Editing a nanobody against the carrier domain of novobiocin biosynthesis protein H

The target is the carrier domain of novobiocin biosynthesis protein H from Streptomyces niveus.

Target sequence: GPRTPAEKVLCDIFRDLFDLVEIDVRSNFFEMGGNSILAVDLIQRAQEAGLTLMPRTVIDHPTIEQLAAIATLEE

Starting nanobody, numbered sequentially along the chain: EVQLVESGGGLVQPGRSLTLSCAASGSLSDIYVYGWYRQAPGKQRELVAAINDTDTLYADSVKGRFTISRDNAKNSIYLQMNSLRPEDTALYYCARFSFYEEEQFYWGQGTQVTVSS

Folding the sequences together gives this model.
């Protein structure tokens, strides 16, 4: 399960975006069916929760675990 | 490389409508996401609506009132804003998002929308 506040936030967002009950912090956004419009949604929801993500970050680091680590550093 | 020019802003009374337009200097493309953001004084810029070739996305605060659309023949993106409220007052920006290119964002200069009695 999520180990940090950022991972918890991103898990909540991923569950909402993909309409899931459970999600693994190692699940890949694009393998789950993510696309460009969902990526914009992800970035906006993350910003609302205080996490800054750039579009390329989502491409290069597509798991919750990876995004959480990068989002914290970009602040 | 690409320029985005917004128009259609203005001062309107609550409950009225406005249509914002965004003219792109080049052809619209399916590999990008186009959108409208807004920034009110003292607040962060926030997403209002986005569109790609098949889907649209709206902020919760504007669902049912605003509609984004695109016209490939005119290289333009539109935002129809109905039932405007004072809290919609902001500088509205057109944007283009790329996920694979060096330049990830292009922004217009913005068009002011003021909703007041």
């Amino acid at each position: 399960g999520p180990r940090t506040p950022a991972e918890k936030v991103l898990c909540d967002i991923f569950r909402d975006l993909f309409d899931l009950v459970e999600i693994d912090v190692r699940s890949n956004f694009f393998e789950m069916g993510g696309n460009s419009i969902l990526a914009v949604d992800l970035i906006q929801r993350a910003q609302e929760a205080g996490l800054t993500l750039m579009p390329r970050t989502v491409i290069d680091h597509p798991t919750i675990e990876q995004l959480a680590a990068i989002a914290t550093l970009e602040e | 490389e690409v320029q985005l020019v917004e128009s259609g802003g203005g001062l309107v009374q609550p409950g009225r409508s406005l249509t914002l337009s965004c003219a792109a200097s080049g052809s619209l493309s399916d590999i990008y996401v186009y959108g409208w953001y807004r920034q009110a004084p003292g607040k962060q810029r926030e997403l209002v609506a986005a569109i790609n070739d098949t889907d649209t996305l709206y902020a919760d605060s504007v669902k049912g009132r605003f509609t984004i659309s695109r016209d490939n023949a005119k290289n333009s993106i539109y935002l129809q804003m109905n039932s405007l409220r004072p809290e919609d007052t902001a500088l509205y920006y057109c944007a283009r998002f790329s996920f694979y290119e060096e330049e990830q964002f292009y922004w217009g200069q913005g068009t002011q929308v003021t909703v007041s009695s």

Every structure here is computed, and every effect comes from comparing predicted interfaces rather than from measurement.

The first variant applies V33I/E102P to the starting nanobody, our initial parent. In the binder, V33 of CDR1 rests against target S36 and V40, while E102 of CDR3 only grazes target R56. The pair is predicted to destabilize the complex severely and is discarded. No reliable binding arrangement emerges, so there are no new contacts to inspect. Isoleucine may crowd the target helix, or proline may distort CDR3.

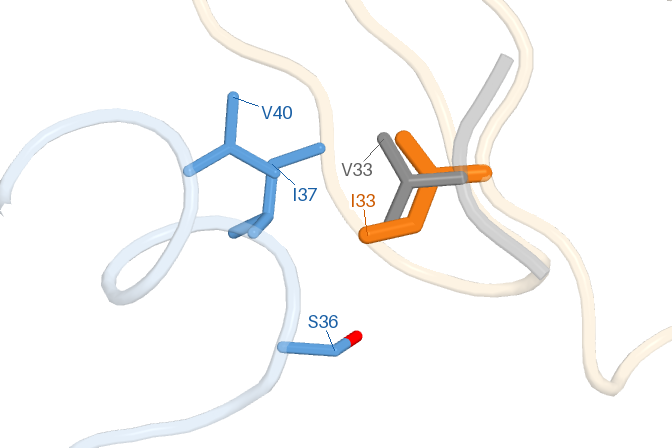
V33I beside target S36, I37 and V40, with the old side chain in gray, the new one in orange and target residues in blue. Dashes in these pictures mark polar contacts in a single prediction; some don't hold up in repeat predictions, and the text doesn't count them.

Next comes A50V/F99D/E101Y. Binder A50 lightly touches target I37 and V40, F99 lies against target S36, A39, P55 and I59, and E101 makes a backbone hydrogen bond to target R56. A large reduction in affinity is expected, and the parent stays. The variant cannot be placed on the target with confidence. Putting a charged aspartate into a mostly nonpolar patch is a plausible cause, though the other edits may contribute.

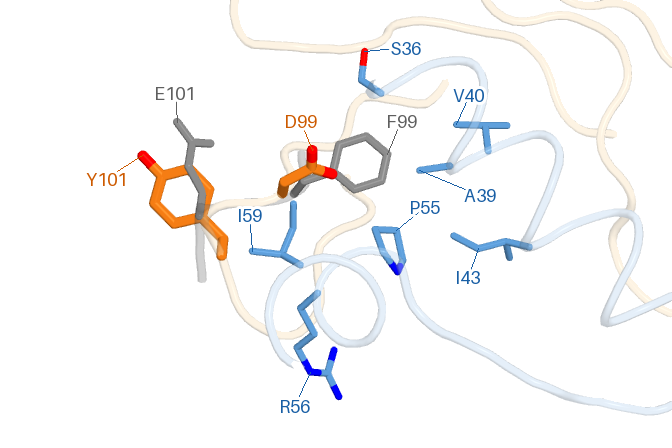
F99D and E101Y, with target residues including S36, A39, P55, R56 and I59.

D55F/Q104Y introduces two aromatic rings. In the parent, D55 contacts target I37, and Q104 lies along target M54, P55 and R56, hydrogen bonding to the R56 backbone. This variant is predicted to destabilize the complex and is set aside. F55 hardly reaches I37, while Y104 keeps P55 and R56 but loses M54 and the hydrogen bond. Elsewhere, binder N52 loses its bond to target S36, and binder E46 approaches the like-charged target E48, suggesting that the rings shift the whole fit.

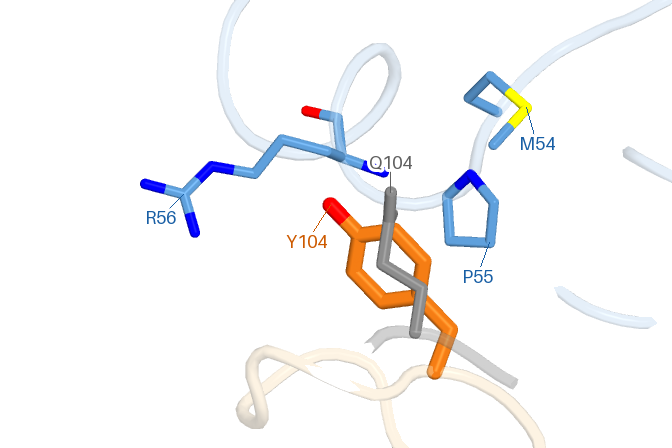
Q104Y next to target M54, P55 and R56.

The single edit A50M lengthens a CDR2 side chain that just brushes target I37 and V40. It is expected to reduce affinity, so alanine remains. Methionine reaches target V40 and D41, and binder Y37 gains a hydrogen bond to target Q44. However, binder framework residues R45 and L47 lose their backbone hydrogen bonds to target Q47 and Q44, respectively. The extra bulk probably displaces the framework, at a cost the new contacts do not repay.

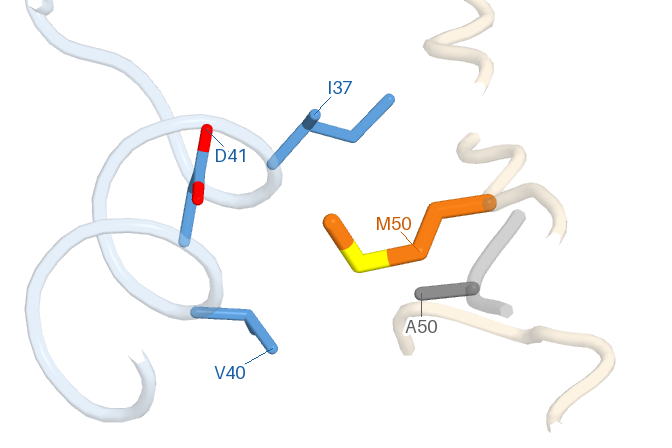
A50M with target I37, V40 and D41.

In L57K/E101W/E102W, the leucine being replaced sits against target I37, V40 and D41, E101 has its backbone bond to target R56, and E102 skims that same arginine. The prediction is a strongly destabilized complex, and the edits are dropped. No trustworthy pose is found. Lysine could in principle pair with D41, but it may be a poor cover for nonpolar I37 and V40, and adjacent tryptophans may be hard to accommodate.

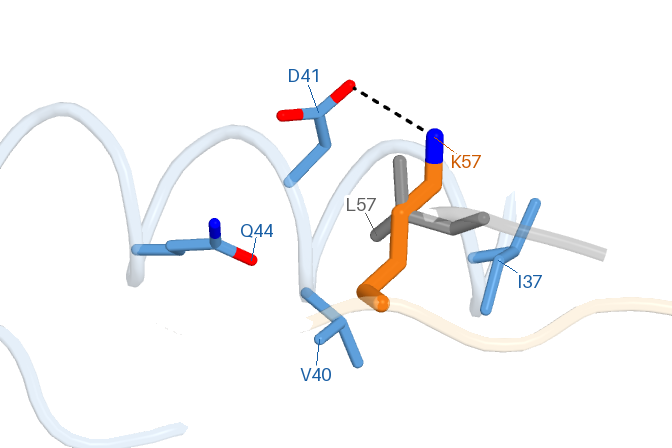
L57K near target I37, V40, D41 and Q44.

V33S/N52F/Q104W alters all three binder loops. V33 touches target S36 and V40, N52 hydrogen bonds to target S36 and contacts I37, and Q104 spans target M54 through R56. Affinity is expected to fall sharply, leaving the parent in place. With the binding geometry uncertain, one can only suggest that the two large rings need more room than the interface offers.

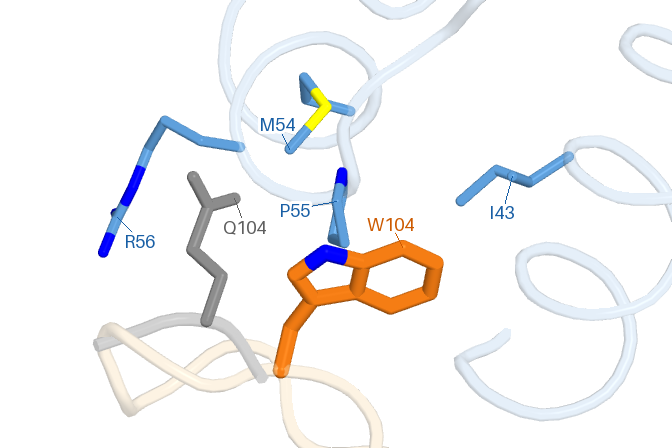
Q104W alongside target I43, M54, P55 and R56.

The next variant is V33F/T56I/Q104L. Binder V33 again starts on target S36 and V40, T56 is at the fringe of target I37, and Q104 bonds to the backbone of target R56. These edits are predicted to destabilize the complex greatly and are not kept. The model settles on no dependable arrangement. Phenylalanine may be too bulky at position 33, and a leucine side chain cannot hydrogen bond, but neither effect is isolated.

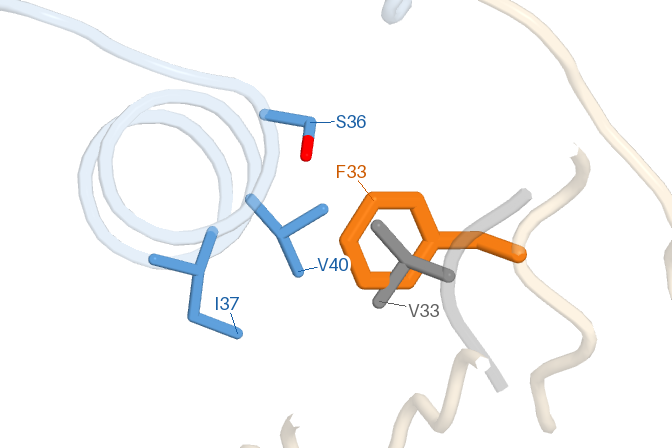
V33F facing target S36, I37 and V40.

D55R/F99L/E101Q changes a binder aspartate touching target I37, the phenylalanine on target S36, A39, P55 and I59, and the glutamate with a backbone bond to target R56. The combination is expected to enhance affinity and becomes the parent. R55 still contacts I37, and Q101 has no lasting partner. L99 keeps the phenylalanine's neighbors, adds target F30 and forms a backbone hydrogen bond to S36, which binder F97 now also touches, although N52 loses its bond there. Closer seating of CDR3 may explain the gain, but no single edit can claim it.

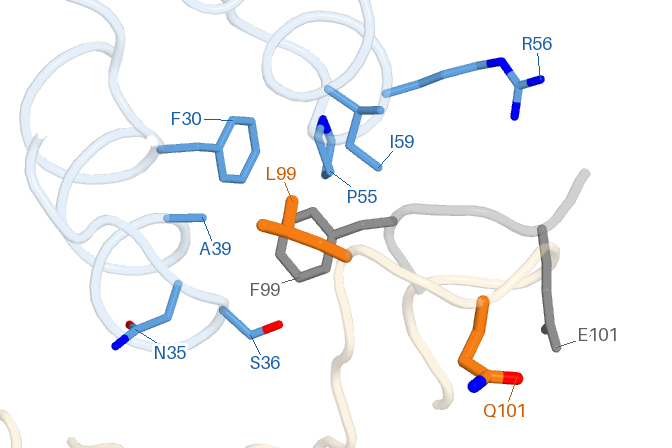
F99L and E101Q, with target residues including F30, S36, P55, R56 and I59.

On this parent, N52I/F97Q/L99H replaces N52, which contacts target I37, F97, which covers target S36, V40 and P55, and the newly placed L99. Marked destabilization of the complex is predicted, so the parent is retained. No convincing pose results. Glutamine and histidine both bring polar groups to a largely hydrophobic surface, where they would probably shed water without finding good partners.

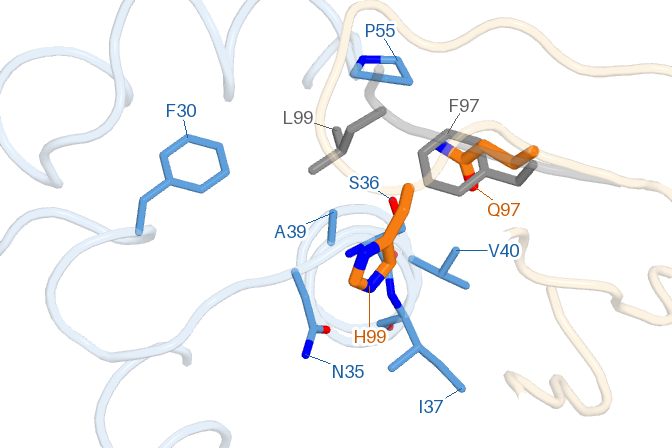
L99H and F97Q laid onto the parent's pose, near target F30, S36, A39, V40 and P55.

Q104S shortens a CDR3 residue that, in the current parent, touches target P55 and hydrogen bonds to the backbone of target R56. The edit is predicted to stabilize the complex and is carried forward. Serine keeps the P55 contact without the hydrogen bond, and binder F97 gains contact with target A39. Because this edit stands alone, it shows that the bond is dispensable in the model. A smaller side chain may let the neighboring hydrophobic residues settle more closely.

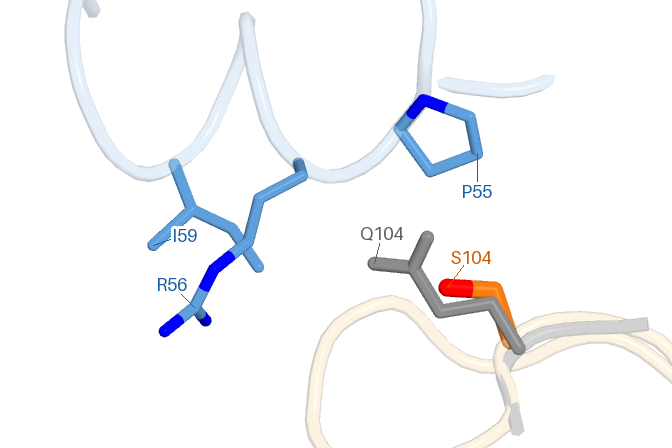
Q104S beside target P55, R56 and I59.

I51W/N52V/F97V follows. Binder I51 has only a glancing contact with target I37, N52 rests on it, and F97 now covers target S36, A39, V40 and P55. The variant is expected to reduce affinity substantially and is rejected. Its position on the target is unresolved. Valine may be too short to fill the space at position 97, or tryptophan may disturb the base of CDR2.

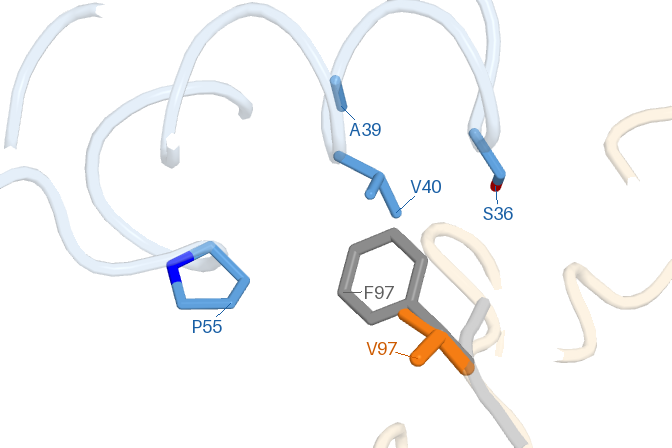
F97V superimposed on the parent's pose, with target S36, A39, V40 and P55.

I51R/S98T/L99W edits two marginal binder contacts, I51 near target I37 and S98 near target S36, together with L99, which meets target F30, S36, A39, P55 and I59. A much less stable complex is predicted, and nothing is carried over. There is no reliable structure to interpret. Tryptophan may overfill a site that accepts leucine or phenylalanine, while arginine puts a charge at a position that usually faces into the nanobody fold.

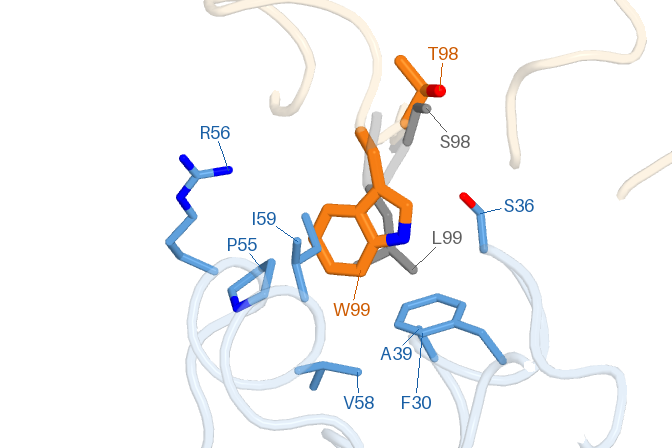
L99W and S98T overlaid on the parent's pose, with target residues including F30, S36, A39, P55 and I59.

In R55G/F97I/Y100T, the outgoing residues are R55 on target I37, F97 on target S36, A39, V40 and P55, and Y100 on target F30. Expected affinity is essentially unchanged, and the parent stays. G55 and T100 make only faint contact, with target I37 and R56 respectively, and I97 retains V40 and P55. Binder V33 regains target V40, while L99 loses its backbone bond to S36. Isoleucine seems to preserve the important part of the packing at position 97, and the side chains at 55 and 100 appear less critical.

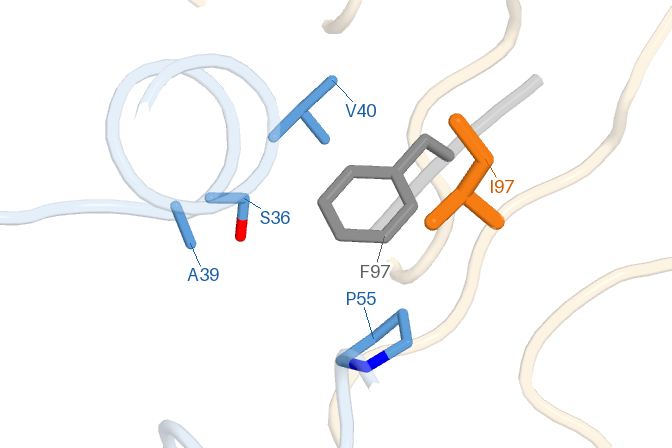
F97I against target S36, A39, V40 and P55.

F97E changes only the binder ring that lies over target S36, A39, V40 and P55. It is predicted to destabilize the complex drastically, so phenylalanine is kept. No credible binding mode remains, and here the loss belongs to one edit. The likely reason is that glutamate buries a negative charge among side chains that cannot neutralize it.

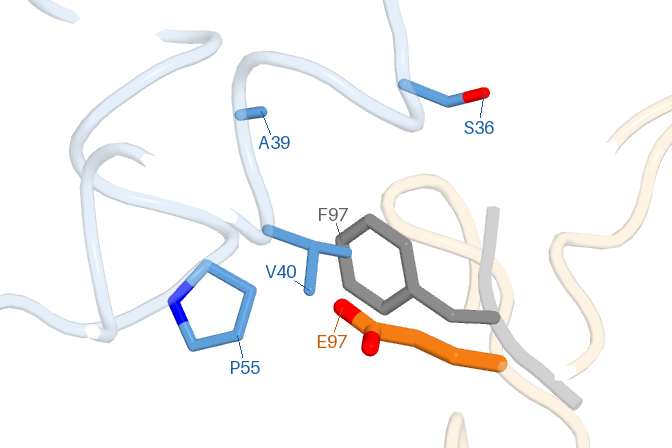
F97E among target S36, A39, V40 and P55.

N52Q/F97I/L99F revisits N52 on target I37, F97 on target S36, A39, V40 and P55, and L99 on the overlapping patch that extends to target F30 and I59. Enhanced affinity is expected, making this the new parent. Q52 holds I37, and I97 holds V40 and P55. F99 gives up F30 and the backbone bond to S36 but reaches target V40 and I43, while binder V33 and A50 pick up target V40 and I37, respectively. The smaller residue at 97 may let the ring at 99 sit deeper than it did at the start, although the edits are not tested separately.

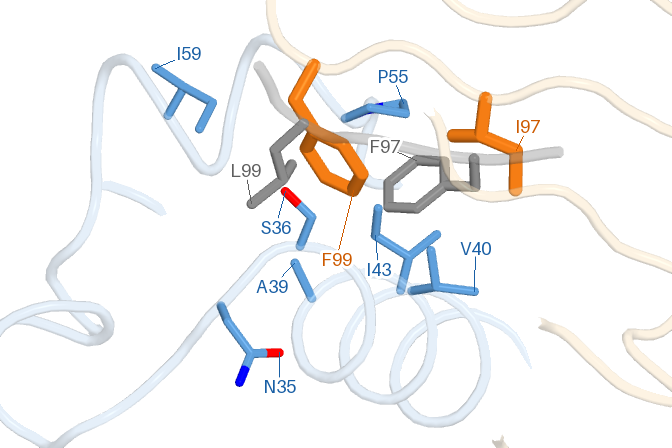
L99F and F97I, with target residues including S36, A39, V40, I43, P55 and I59.

Y100L/S104R replaces binder Y100, now against target I59, and S104, against target P55. This pair is expected to reduce affinity and is not adopted. Neither new side chain keeps a steady contact with the target. Leucine may lack the reach of tyrosine, and arginine may be too long or be repelled by nearby target R56.

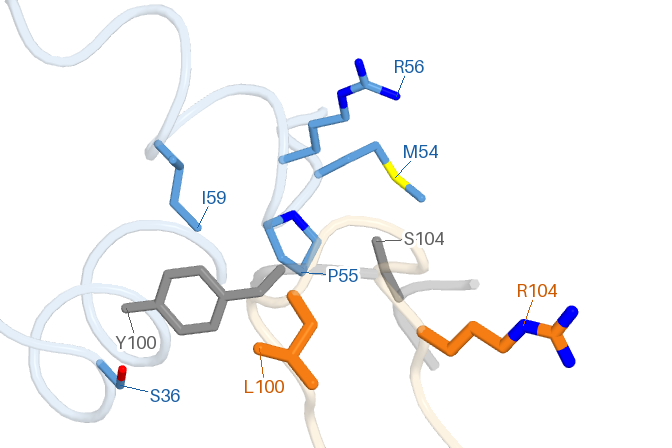
S104R and Y100L near target M54, P55, R56 and I59.

Q101E/F105Y restores glutamate where binder Q101 scarcely meets target R56, and adds a hydroxyl to F105, which leans on target P55. The variant is predicted to stabilize the complex, and both edits are kept. Y105 contacts target M54 as well as P55, whereas E101 has no persistent partner. Broader ring packing may account for the gain, perhaps helped by longer-range attraction between E101 and R56, which the contacts do not establish.

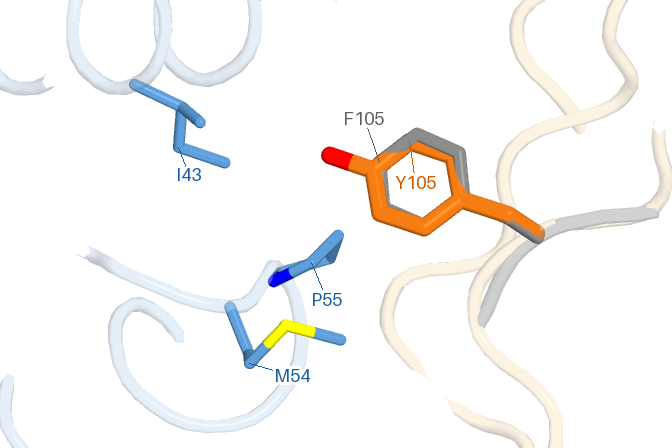
F105Y beside target I43, M54 and P55.

This last variant is the best design overall. It differs from the start by N52Q/D55R/F97I/Q104S/F105Y, since positions 99 and 101 have returned to their original residues. Its interface is modelled with confidence, and the edits together are expected to enhance affinity greatly.

Final nanobody: EVQLVESGGGLVQPGRSLTLSCAASGSLSDIYVYGWYRQAPGKQRELVAAIQDTRTLYADSVKGRFTISRDNAKNSIYLQMNSLRPEDTALYYCARISFYEEESYYWGQGTQVTVSS

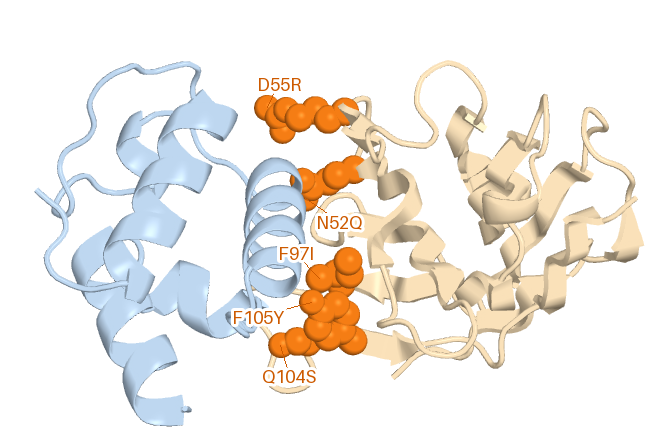
The whole final complex, with the target in pale blue, the binder in pale orange and side chains that differ from the start as orange spheres.

The predictions favor a binder that covers the target's nonpolar patch of A39, V40, I43, P55 and I59 with well-fitted hydrophobic side chains. Binder positions 97 and 99 are central. Isoleucine at 97 with phenylalanine at 99 appears in the best design, and phenylalanine at 97 and leucine at 99 are also accepted. Beside them, the favored choices are a small serine at 104 on target P55 and a tyrosine at 105 across target M54 and P55.

Around target I37 and V40, the favored designs keep binder V33 and L57 and a small A50, with asparagine or glutamine at 52 and more latitude at 55. They also preserve the backbone hydrogen bonds from binder R45 and L47 to target Q47 and Q44.

The clearest things to avoid, each predicted from a lone edit, are a negative charge at binder position 97 and a long side chain at 50. Variants with polar residues or tryptophan at 99, or bulky replacements at 104, also fare poorly, though always in company with other edits.